# Tuning a minibinder against a fungal peptidylprolyl isomerase

Starting design: MSEIEELVEIFEKVDEEIARKLEAGKDPFESGEIKVVTAEGEVNMTLNVFKEDPEYEEPPYKLRGKEGMLQFDEVEELLEEIEEEYLNQ

Target, a fungal peptidylprolyl isomerase: MVNLTIEYLRHGDGVFFPKPGDAVKIHYTGKLQSGLVFDSSVERNDAFIMIIGRGRAIRGWEEAILQISLGSKVLLTVPPELAYGSRGFPPHIPPNATLLFEVELLELNGLGYTDPISTVGNGSHA

Predicted complex (target, then binder):
Amino acid sequence: MVNLTIEYLRHGDGVFFPKPGDAVKIHYTGKLQSGLVFDSSVERNDAFIMIIGRGRAIRGWEEAILQISLGSKVLLTVPPELAYGSRGFPPHIPPNATLLFEVELLELNGLGYTDPISTVGNGSHA
Amino acid sequence: MSEIEELVEIFEKVDEEIARKLEAGKDPFESGEIKVVTAEGEVNMTLNVFKEDPEYEEPPYKLRGKEGMLQFDEVEELLEEIEEEYLNQ
């Protein structure tokens, strides 16, 4: 059995959780198990916005983001069955890759989370 | 020809090639880069299209652009994304 895991680096507000159809604003960094970064909104200094529940992200994201509250910062371990499977996404993701994502839920439907230490507009970094 | 019309032609050719591969019993997969010309210059994106038989439930269109890695069930959704994020700025 392959498991999606969510490890909290910082808990969010515990109140506002994304629902299908919500707009989420996220900073993330994705790595292969080797440590190679294959994608990062933090490195681009440009937070990622998407509508959750429309299948625009891999299934591991679609499942995990519904379970974290506004302001959460988590490390996701996403098995290939919930990511890019046996085909991968050449040339970026090899076959059968387990992916590691550091994900921070910055906004939910335009509502931001105020953490005195970490959150800034157009933020760079996790 | 507008940028969207060029992209439509590209995807039509990709879908035709995948259909030929399916009929021939070959791997129904196409991968490559596409270039989108914006007001700010050219943007290269990686495109993967994989249309296995009906039991394959993953979205067939996968796109990596400057805003990350996205996937789509239909080419129209992908074209809307490119238009909204890159062409209607």
């Amino acid at each position: 059995m392959v498991n999606l895991t969510i490890e909290y680096l910082r808990h969010g507000d515990g109140v506002f959780f994304p629902k299908p159809g919500d707009a989420v604003k996220i900073h993330y960094t994705g790595k292969l198990q080797s440590g190679l970064v294959f994608d990062s909104s933090v490195e681009r200094n440009d937070a990622f916005i998407m509508i959750i529940g429309r299948g625009r992200a891999i299934r591991g994201w679609e499942e995990a983001i519904l379970q974290i509250s506004l302001g959460s910062k988590v490390l996701l371990t996403v098995p290939p069955e919930l990511a890019y499977g046996s085909r991968g996404f050449p040339p970026h993701i090899p076959p059968n890759a387990t992916l590691l994502f550091e994900v921070e839920l910055l906004e939910l439907n335009g509502l931001g989370y105020t953490d005195p230490i970490s959150t800034v507009g157009n933020g760079s970094h996790a | 020809m507008s940028e969207i019309e060029e992209l439509v032609e590209i995807f039509e050719k990709v879908d035709e090639e995948i259909a030929r591969k399916l009929e021939a019993g070959k791997d129904p997969f196409e991968s490559g880069e596409i270039k989108v010309v914006t007001a700010e210059g050219e943007v290269n994106m990686t495109l993967n299209v994989f249309k296995e038989d009906p039991e394959y439930e993953e979205p067939p269109y996968k796109l990596r652009g400057k805003e990350g890695m996205l996937q789509f069930d239909e080419v129209e959704e992908l074209l809307e994304e490119i238009e909204e994020e890159y062409l209607n700025q």

The starting design is an 89-residue minibinder that meets the target mostly through its strands. Its second and third strands lie against the target loop carrying Tyr84, Arg87, Phe89, Pro90 and His92, which its second helix also touches. Its fourth strand runs from target Phe38 to the loop at target Gly55, Arg56 and Ala57.

All structures and outcomes here are computed: a predicted interface, not an experiment, decides each result. Each step mutates the parent sequence, meaning the best design so far, and only an improvement replaces it.

## Step 1: Gln71Arg

If we introduce Gln71Arg, does predicted binding go down?

Result: Yes, it drops sharply.

Binder Gln71, on the fourth strand, hydrogen-bonds to the backbone of target Gly55 and Ala57, while its own backbone pairs with target Arg56. The variant cannot be placed reliably, so its contacts are unknown. Arginine is probably too long for this arrangement, and it brings positive charge near target Arg56.

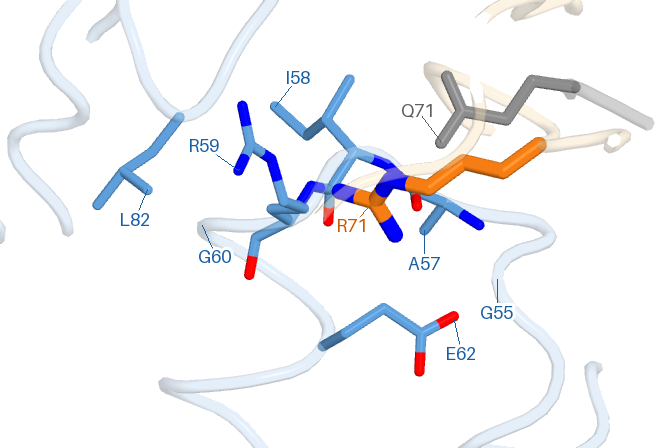
Gln71Arg laid onto the parent's pose near target Gly55, Ala57 and Ile58, with the old side chain gray, the new one orange and target residues blue. These views use one predicted model apiece and draw its polar contacts as dashes; the text counts only contacts that most of the models share.

## Step 2: Asp15Asn + Phe50Trp + Gln71Asn

How do these mutations affect predicted recognition of the target?

Result: Recognition suffers badly.

In the parent, binder Asp15 sits in a loop without steady target contact, and Phe50, on the second strand, rests against target Arg87. No dependable complex emerges for the variant. Asn71 keeps the amide but may fall short of the target backbone, though the bulkier Trp50 or the Asn15 substitution could also contribute.

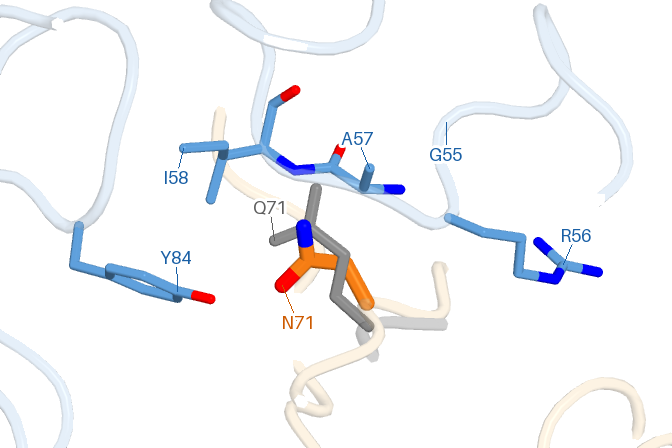
Gln71Asn with target Gly55, Arg56 and Ala57.

## Step 3: Gln71Trp

Does Gln71Trp leave predicted binding unchanged?

Result: No, it falls steeply.

Again the binder's position is uncertain. Tryptophan's rigid ring is unlikely to reproduce glutamine's hydrogen bonds to target Gly55 and Ala57. With longer, shorter and bulkier replacements tried, this site appears to need both the amide and its reach.

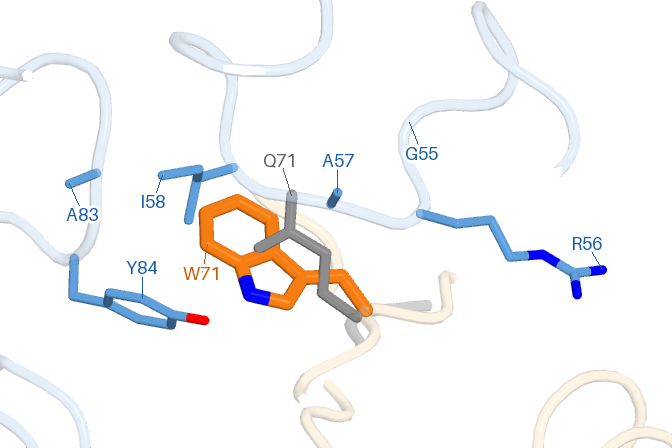
Gln71Trp with target Gly55, Arg56, Ala57 and Tyr84.

## Step 4: Glu67His + Glu81Tyr

Which is predicted to bind more tightly, this variant or the parent sequence?

Result: The variant, which becomes the new parent.

Binder Glu67, in a loop, puts a negative charge near target Asp46. His67 hydrogen-bonds to that aspartate instead and keeps the backbone bond to target Arg44, although binder Met69 loses touch with target Ile93. Position 81, in the third helix, has no steady target contact before or after. Relief of repulsion is a plausible explanation, but neither mutation is tested alone.

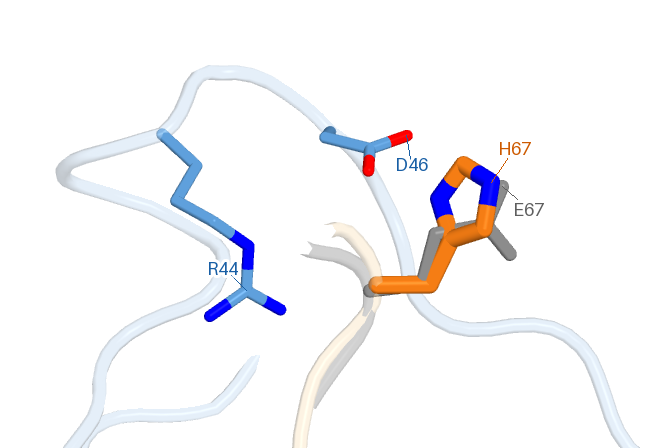
Glu67His with target Arg44 and Asp46.

## Step 5: Gly25Ala + Glu30Asp + Lys62Met

In which direction does predicted binding move with these mutations?

Result: Downward, by a large margin.

On the binder's third strand, Met62 lies against target Tyr84 and Phe89, just as lysine does. Positions 25 and 30, in the second helix, make no steady target contact in either form. Nearby, binder Asp27 loses its salt bridge to target Arg87, while binder Tyr56 comes against that arginine. This exchange may matter, but it singles out no mutation.

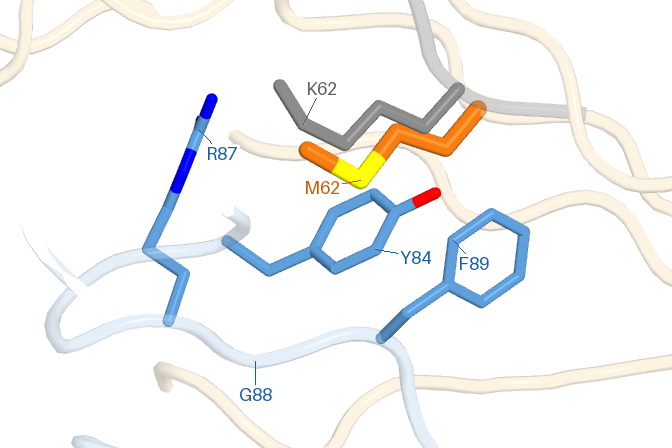
Lys62Met with target Tyr84, Arg87 and Phe89.

## Step 6: Glu58Met + Lys62Ala

If we introduce this pair, does predicted binding go down?

Result: Yes, it drops.

Binder Glu58, in a loop, forms a salt bridge with target Arg59; methionine gives that up and leans on target Tyr84. Ala62 still touches target Phe89 but no longer reaches Tyr84. The lost charge pair, the shorter side chain or both may outweigh the gains, which include binder Met69 recovering target Ile93.

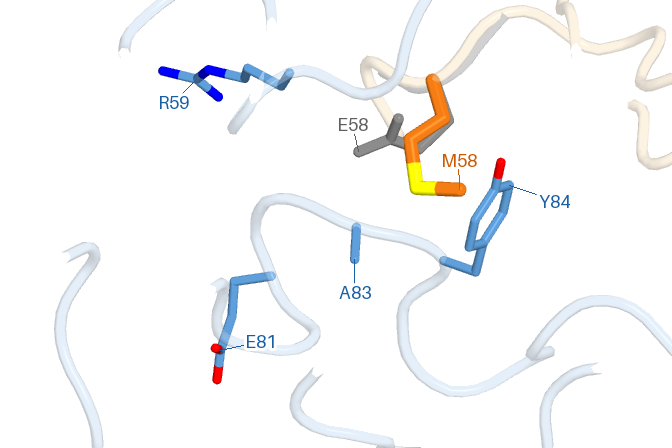
Glu58Met with target Arg59 and Tyr84.

## Step 7: Met69Lys

What does Met69Lys do to predicted recognition?

Result: Recognition suffers severely.

Binder Met69, on the fourth strand, nestles among target Phe38, Asp39, Tyr84 and Phe89. The lysine variant finds no trustworthy placement. Lysine has a similar length, but burying its charge among aromatic rings is probably costly, even with Asp39 close by.

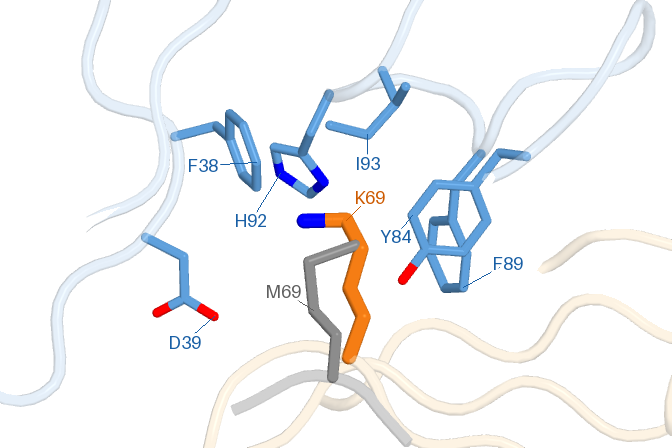
Met69Lys with target Phe38, Asp39, Tyr84 and Phe89.

## Step 8: Ile34Asp

Does Ile34Asp leave predicted binding unchanged?

Result: No, it goes up, and the mutation joins the parent sequence.

Neither residue at this binder loop position steadily touches the target, yet the interface shifts. Binder Asp27 and Phe29 release target Arg87, and Phe29 also leaves target Pro90, which now meets binder Val36, Asn48 and Phe50. The benefit seems indirect, perhaps through reseating the strands. It also shows that the Asp27 salt bridge is dispensable here.

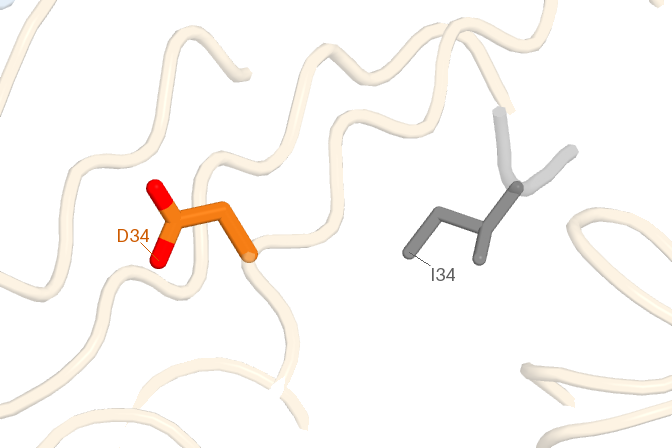
Ile34Asp, with the old binder laid onto the new pose and no target residue close enough to draw.

## Step 9: Lys62Met

Which is expected to bind more tightly, the Lys62Met variant or the parent sequence?

Result: The parent, by a wide margin.

Methionine removes a positive charge near target Arg87 and keeps the contacts with target Tyr84 and Phe89. Binder Thr46 also regains Phe89. These changes look favorable, so the contacts do not explain the loss.

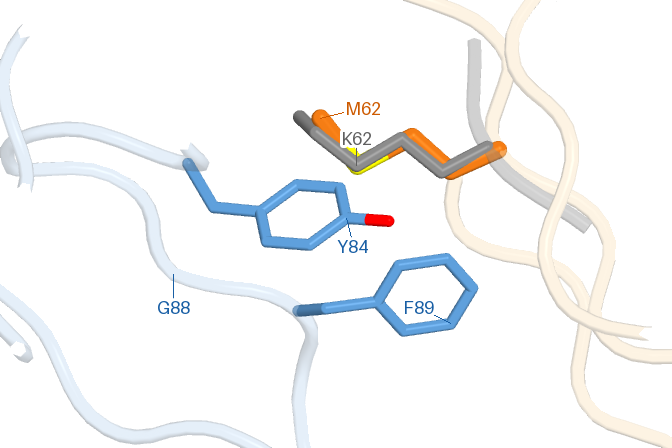
Lys62Met with target Tyr84, Gly88 and Phe89.

## Step 10: Gly25Ala + Val36Ser + Lys62Met

Which way does predicted binding move for this variant?

Result: Upward, and all three mutations carry forward.

Binder Met62 again touches target Tyr84 and Phe89 without lysine's charge, and Ala25 makes no steady contact. On the first strand, Ser36 gives up valine's contact with target Pro90, which binder Phe50 also leaves. Binder Thr38 and Glu40 now meet target Pro90 and Pro91 respectively, and binder Thr46 regains target Phe89.

Since Lys62Met alone lowers predicted binding in the same parent, Gly25Ala, Val36Ser or both make the difference, possibly by letting the first strand settle along the prolines.

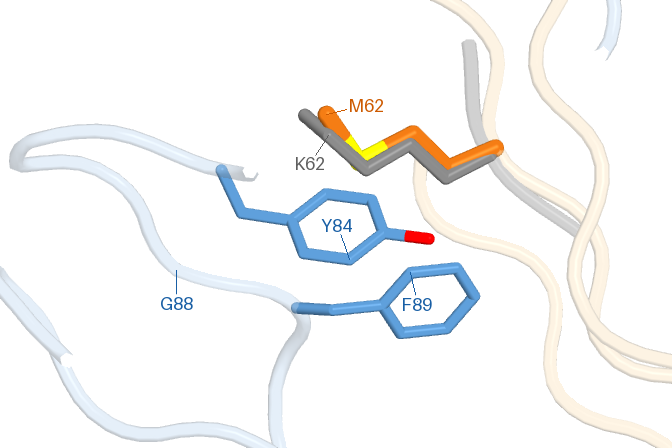
Lys62Met with target Tyr84, Gly88 and Phe89.

## Step 11: Asn48Gln + Gly68Phe + Leu70Met

If we introduce these mutations, does predicted binding go down?

Result: Yes, it drops a long way.

Binder Phe68 turns a glancing loop contact into extensive packing with target Tyr28, Phe48, Met50, Ala57 and Trp61, and binder His67 gains backbone bonds to target Tyr28 and Arg44. However, binder Gln48 touches target Phe89 and Pro90 without asparagine's hydrogen bond to the Pro90 backbone. Binder Met70 keeps target Arg56 but loses target Phe48, and binder Thr38 leaves Pro90. The added bulk may displace better-fitting contacts, though no mutation is isolated.

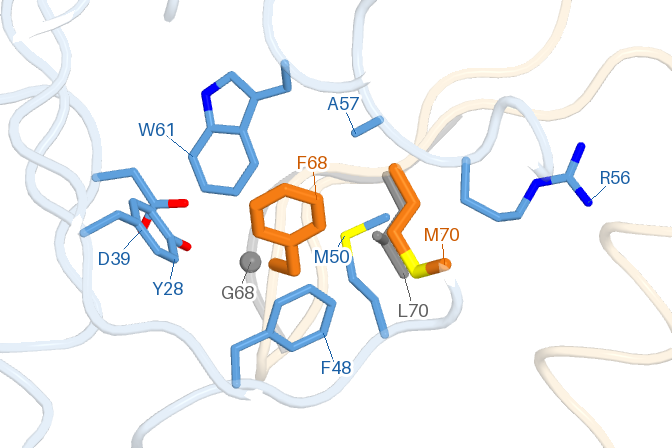
Gly68Phe and Leu70Met with target Tyr28, Phe48, Arg56 and Trp61.

## Step 12: Glu58Arg + Leu70Val

How does this pair affect predicted recognition?

Result: Recognition suffers.

In this parent, binder Glu58 rests on target Tyr84 and bonds through its backbone to target Arg87. Arginine only grazes Tyr84 and Gly85, and may be unwelcome near target Arg59. The shorter binder Val70 keeps target Phe48 but loses Arg56, and binder Thr38 leaves target Pro90. A new salt bridge from binder Asp53 to target Arg87 apparently cannot compensate.

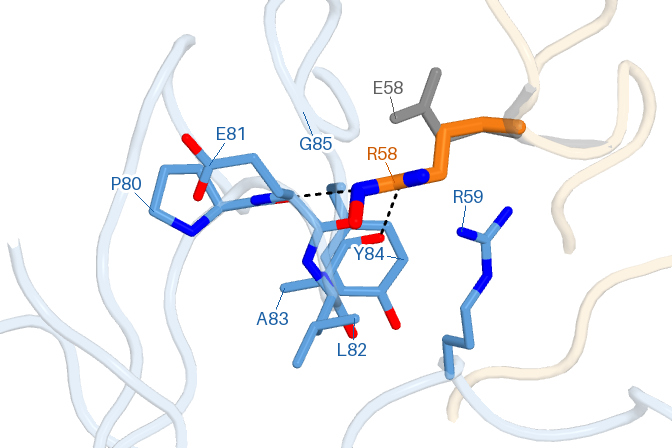
Glu58Arg with target Arg59, Tyr84 and Gly85.

## Step 13: Met62Gln + Lys66Trp + Met69Arg

Do these mutations leave predicted binding unchanged?

Result: No, it falls heavily.

Both binder methionines lie against target Tyr84 and Phe89 in the parent, whereas Lys66, in a loop, only brushes target Arg44 and Asp46. The variant's contacts cannot be established. Charge at position 69 is a likely culprit, given Met69Lys, but the other mutations may add to the damage.

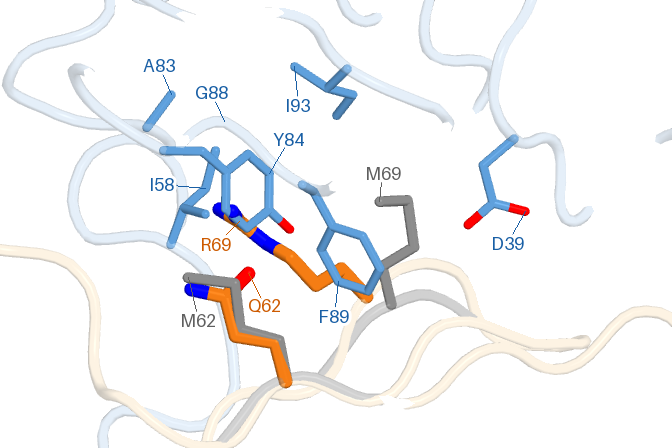
Met69Arg and Met62Gln laid onto the parent's pose near target Asp39, Tyr84, Phe89 and Ile93.

## Step 14: Arg64Thr + Lys66Phe + Phe72Glu

Which has the tighter predicted binding, this variant or the parent sequence?

Result: The parent, by far.

Binder Arg64, on the third strand, hydrogen-bonds to the backbone of target Phe38 and lies along target Phe89 and His92, a span threonine probably cannot cover. Binder Phe72 loses the ring that rests on target Arg56, and Lys66Phe alters a marginal contact. With no reliable complex for the variant, the blame cannot be divided.

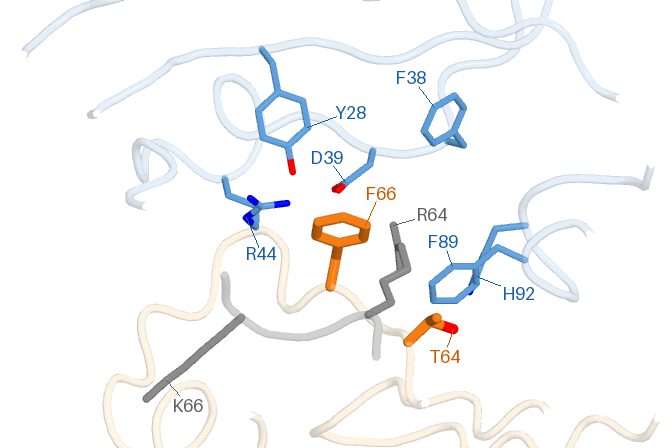
Arg64Thr and Lys66Phe laid onto the parent's pose near target Phe38, Arg44, Phe89 and His92.

## Step 15: Gln71Tyr + Asp73Glu

In which direction does this pair move predicted binding?

Result: Steeply downward.

Binder Tyr71 keeps the backbone pairing with target Arg56, touches target Ile58 and Tyr84, and bonds to the backbone of target Ala83. It forfeits the bonds to target Gly55 and Ala57, likely a poor trade given the other substitutions here. Binder loop residue 73 loses its faint contact with Arg56, binder Glu77 its salt bridge to Arg56, and binder Met62 its contact with Tyr84.

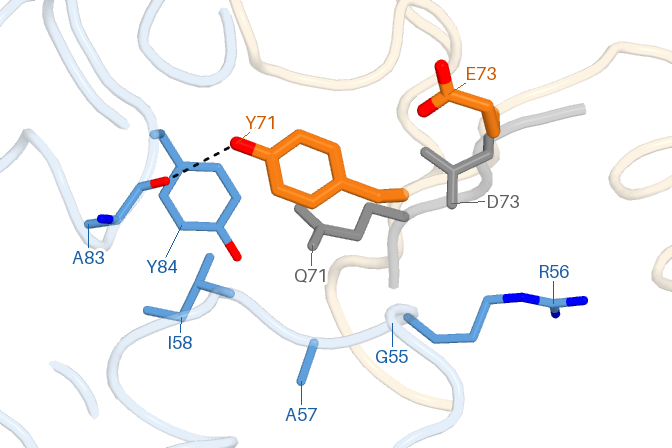
Gln71Tyr and Asp73Glu with target Gly55, Arg56, Ala57 and Ala83.

## Step 16: Phe72Thr

If we introduce Phe72Thr, does predicted binding go down?

Result: Yes, it drops sharply.

Binder Phe72, on the fourth strand, lies against target Arg56, while threonine makes no steady contact. An aromatic face suits arginine's flat, charged end, so losing the ring probably matters. Farther away, binder Thr46, Glu57 and Glu58 lose contacts with target His92, Arg59 and Tyr84 respectively, although binder Met62 gains target Arg87.

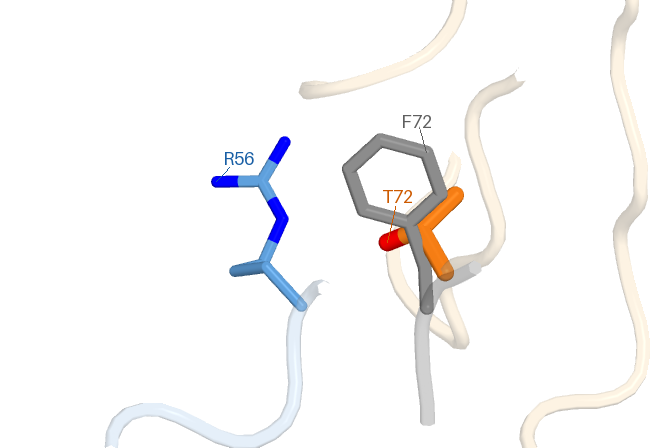
Phe72Thr with target Arg56.

## The resulting design

The best design comes from step 10 and carries Gly25Ala + Ile34Asp + Val36Ser + Lys62Met + Glu67His + Glu81Tyr. Its modelled interface is confident, and its predicted binding is far better than the starting design's.

Sequence: MSEIEELVEIFEKVDEEIARKLEAAKDPFESGEDKSVTAEGEVNMTLNVFKEDPEYEEPPYMLRGKHGMLQFDEVEELLEYIEEEYLNQ

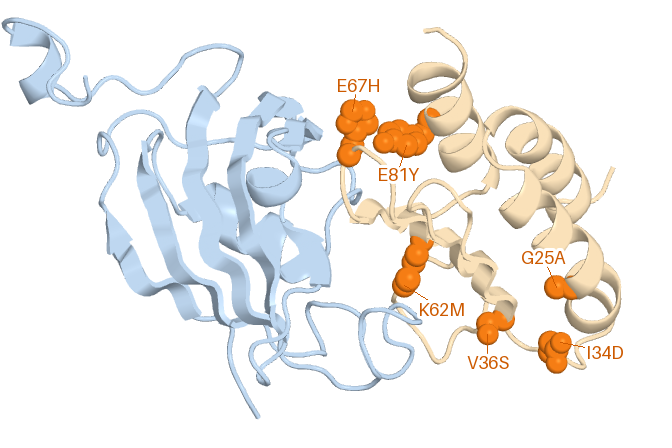
The whole final complex, with the target pale blue, the binder pale orange and side chains that differ from the start as orange spheres.

## What this target wants

The predictions favor a well-matched fourth strand on the binder: uncharged, hydrophobic Met69 among target Phe38, Tyr84, Phe89 and Ile93; the Gln71 amide bonding to the backbone of target Gly55 and Ala57; and aromatic Phe72 against target Arg56. Single mutations support each of these.

With less direct evidence, they favor binder Leu70 spanning target Phe48 and Arg56, long Arg64 reaching the target Phe38 backbone, and Asn48 bonding to the target Pro90 backbone. Binder Glu57 and Glu77 supply acidic partners for target Arg59 and Arg56, while Thr38, Glu40, Thr46 and Phe50 line the target loop from Arg87 to His92. Binder position 62 seems to need a side chain long enough to reach target Tyr84, with methionine succeeding only alongside other changes.

The predictions argue against positive charge at binder position 69, replacing Gln71, removing the ring at 72 and, more tentatively, an acid at 67 beside target Asp46. Extra contacts alone promise little, whereas a mutation outside the interface, such as Ile34Asp, can improve the modelled fit.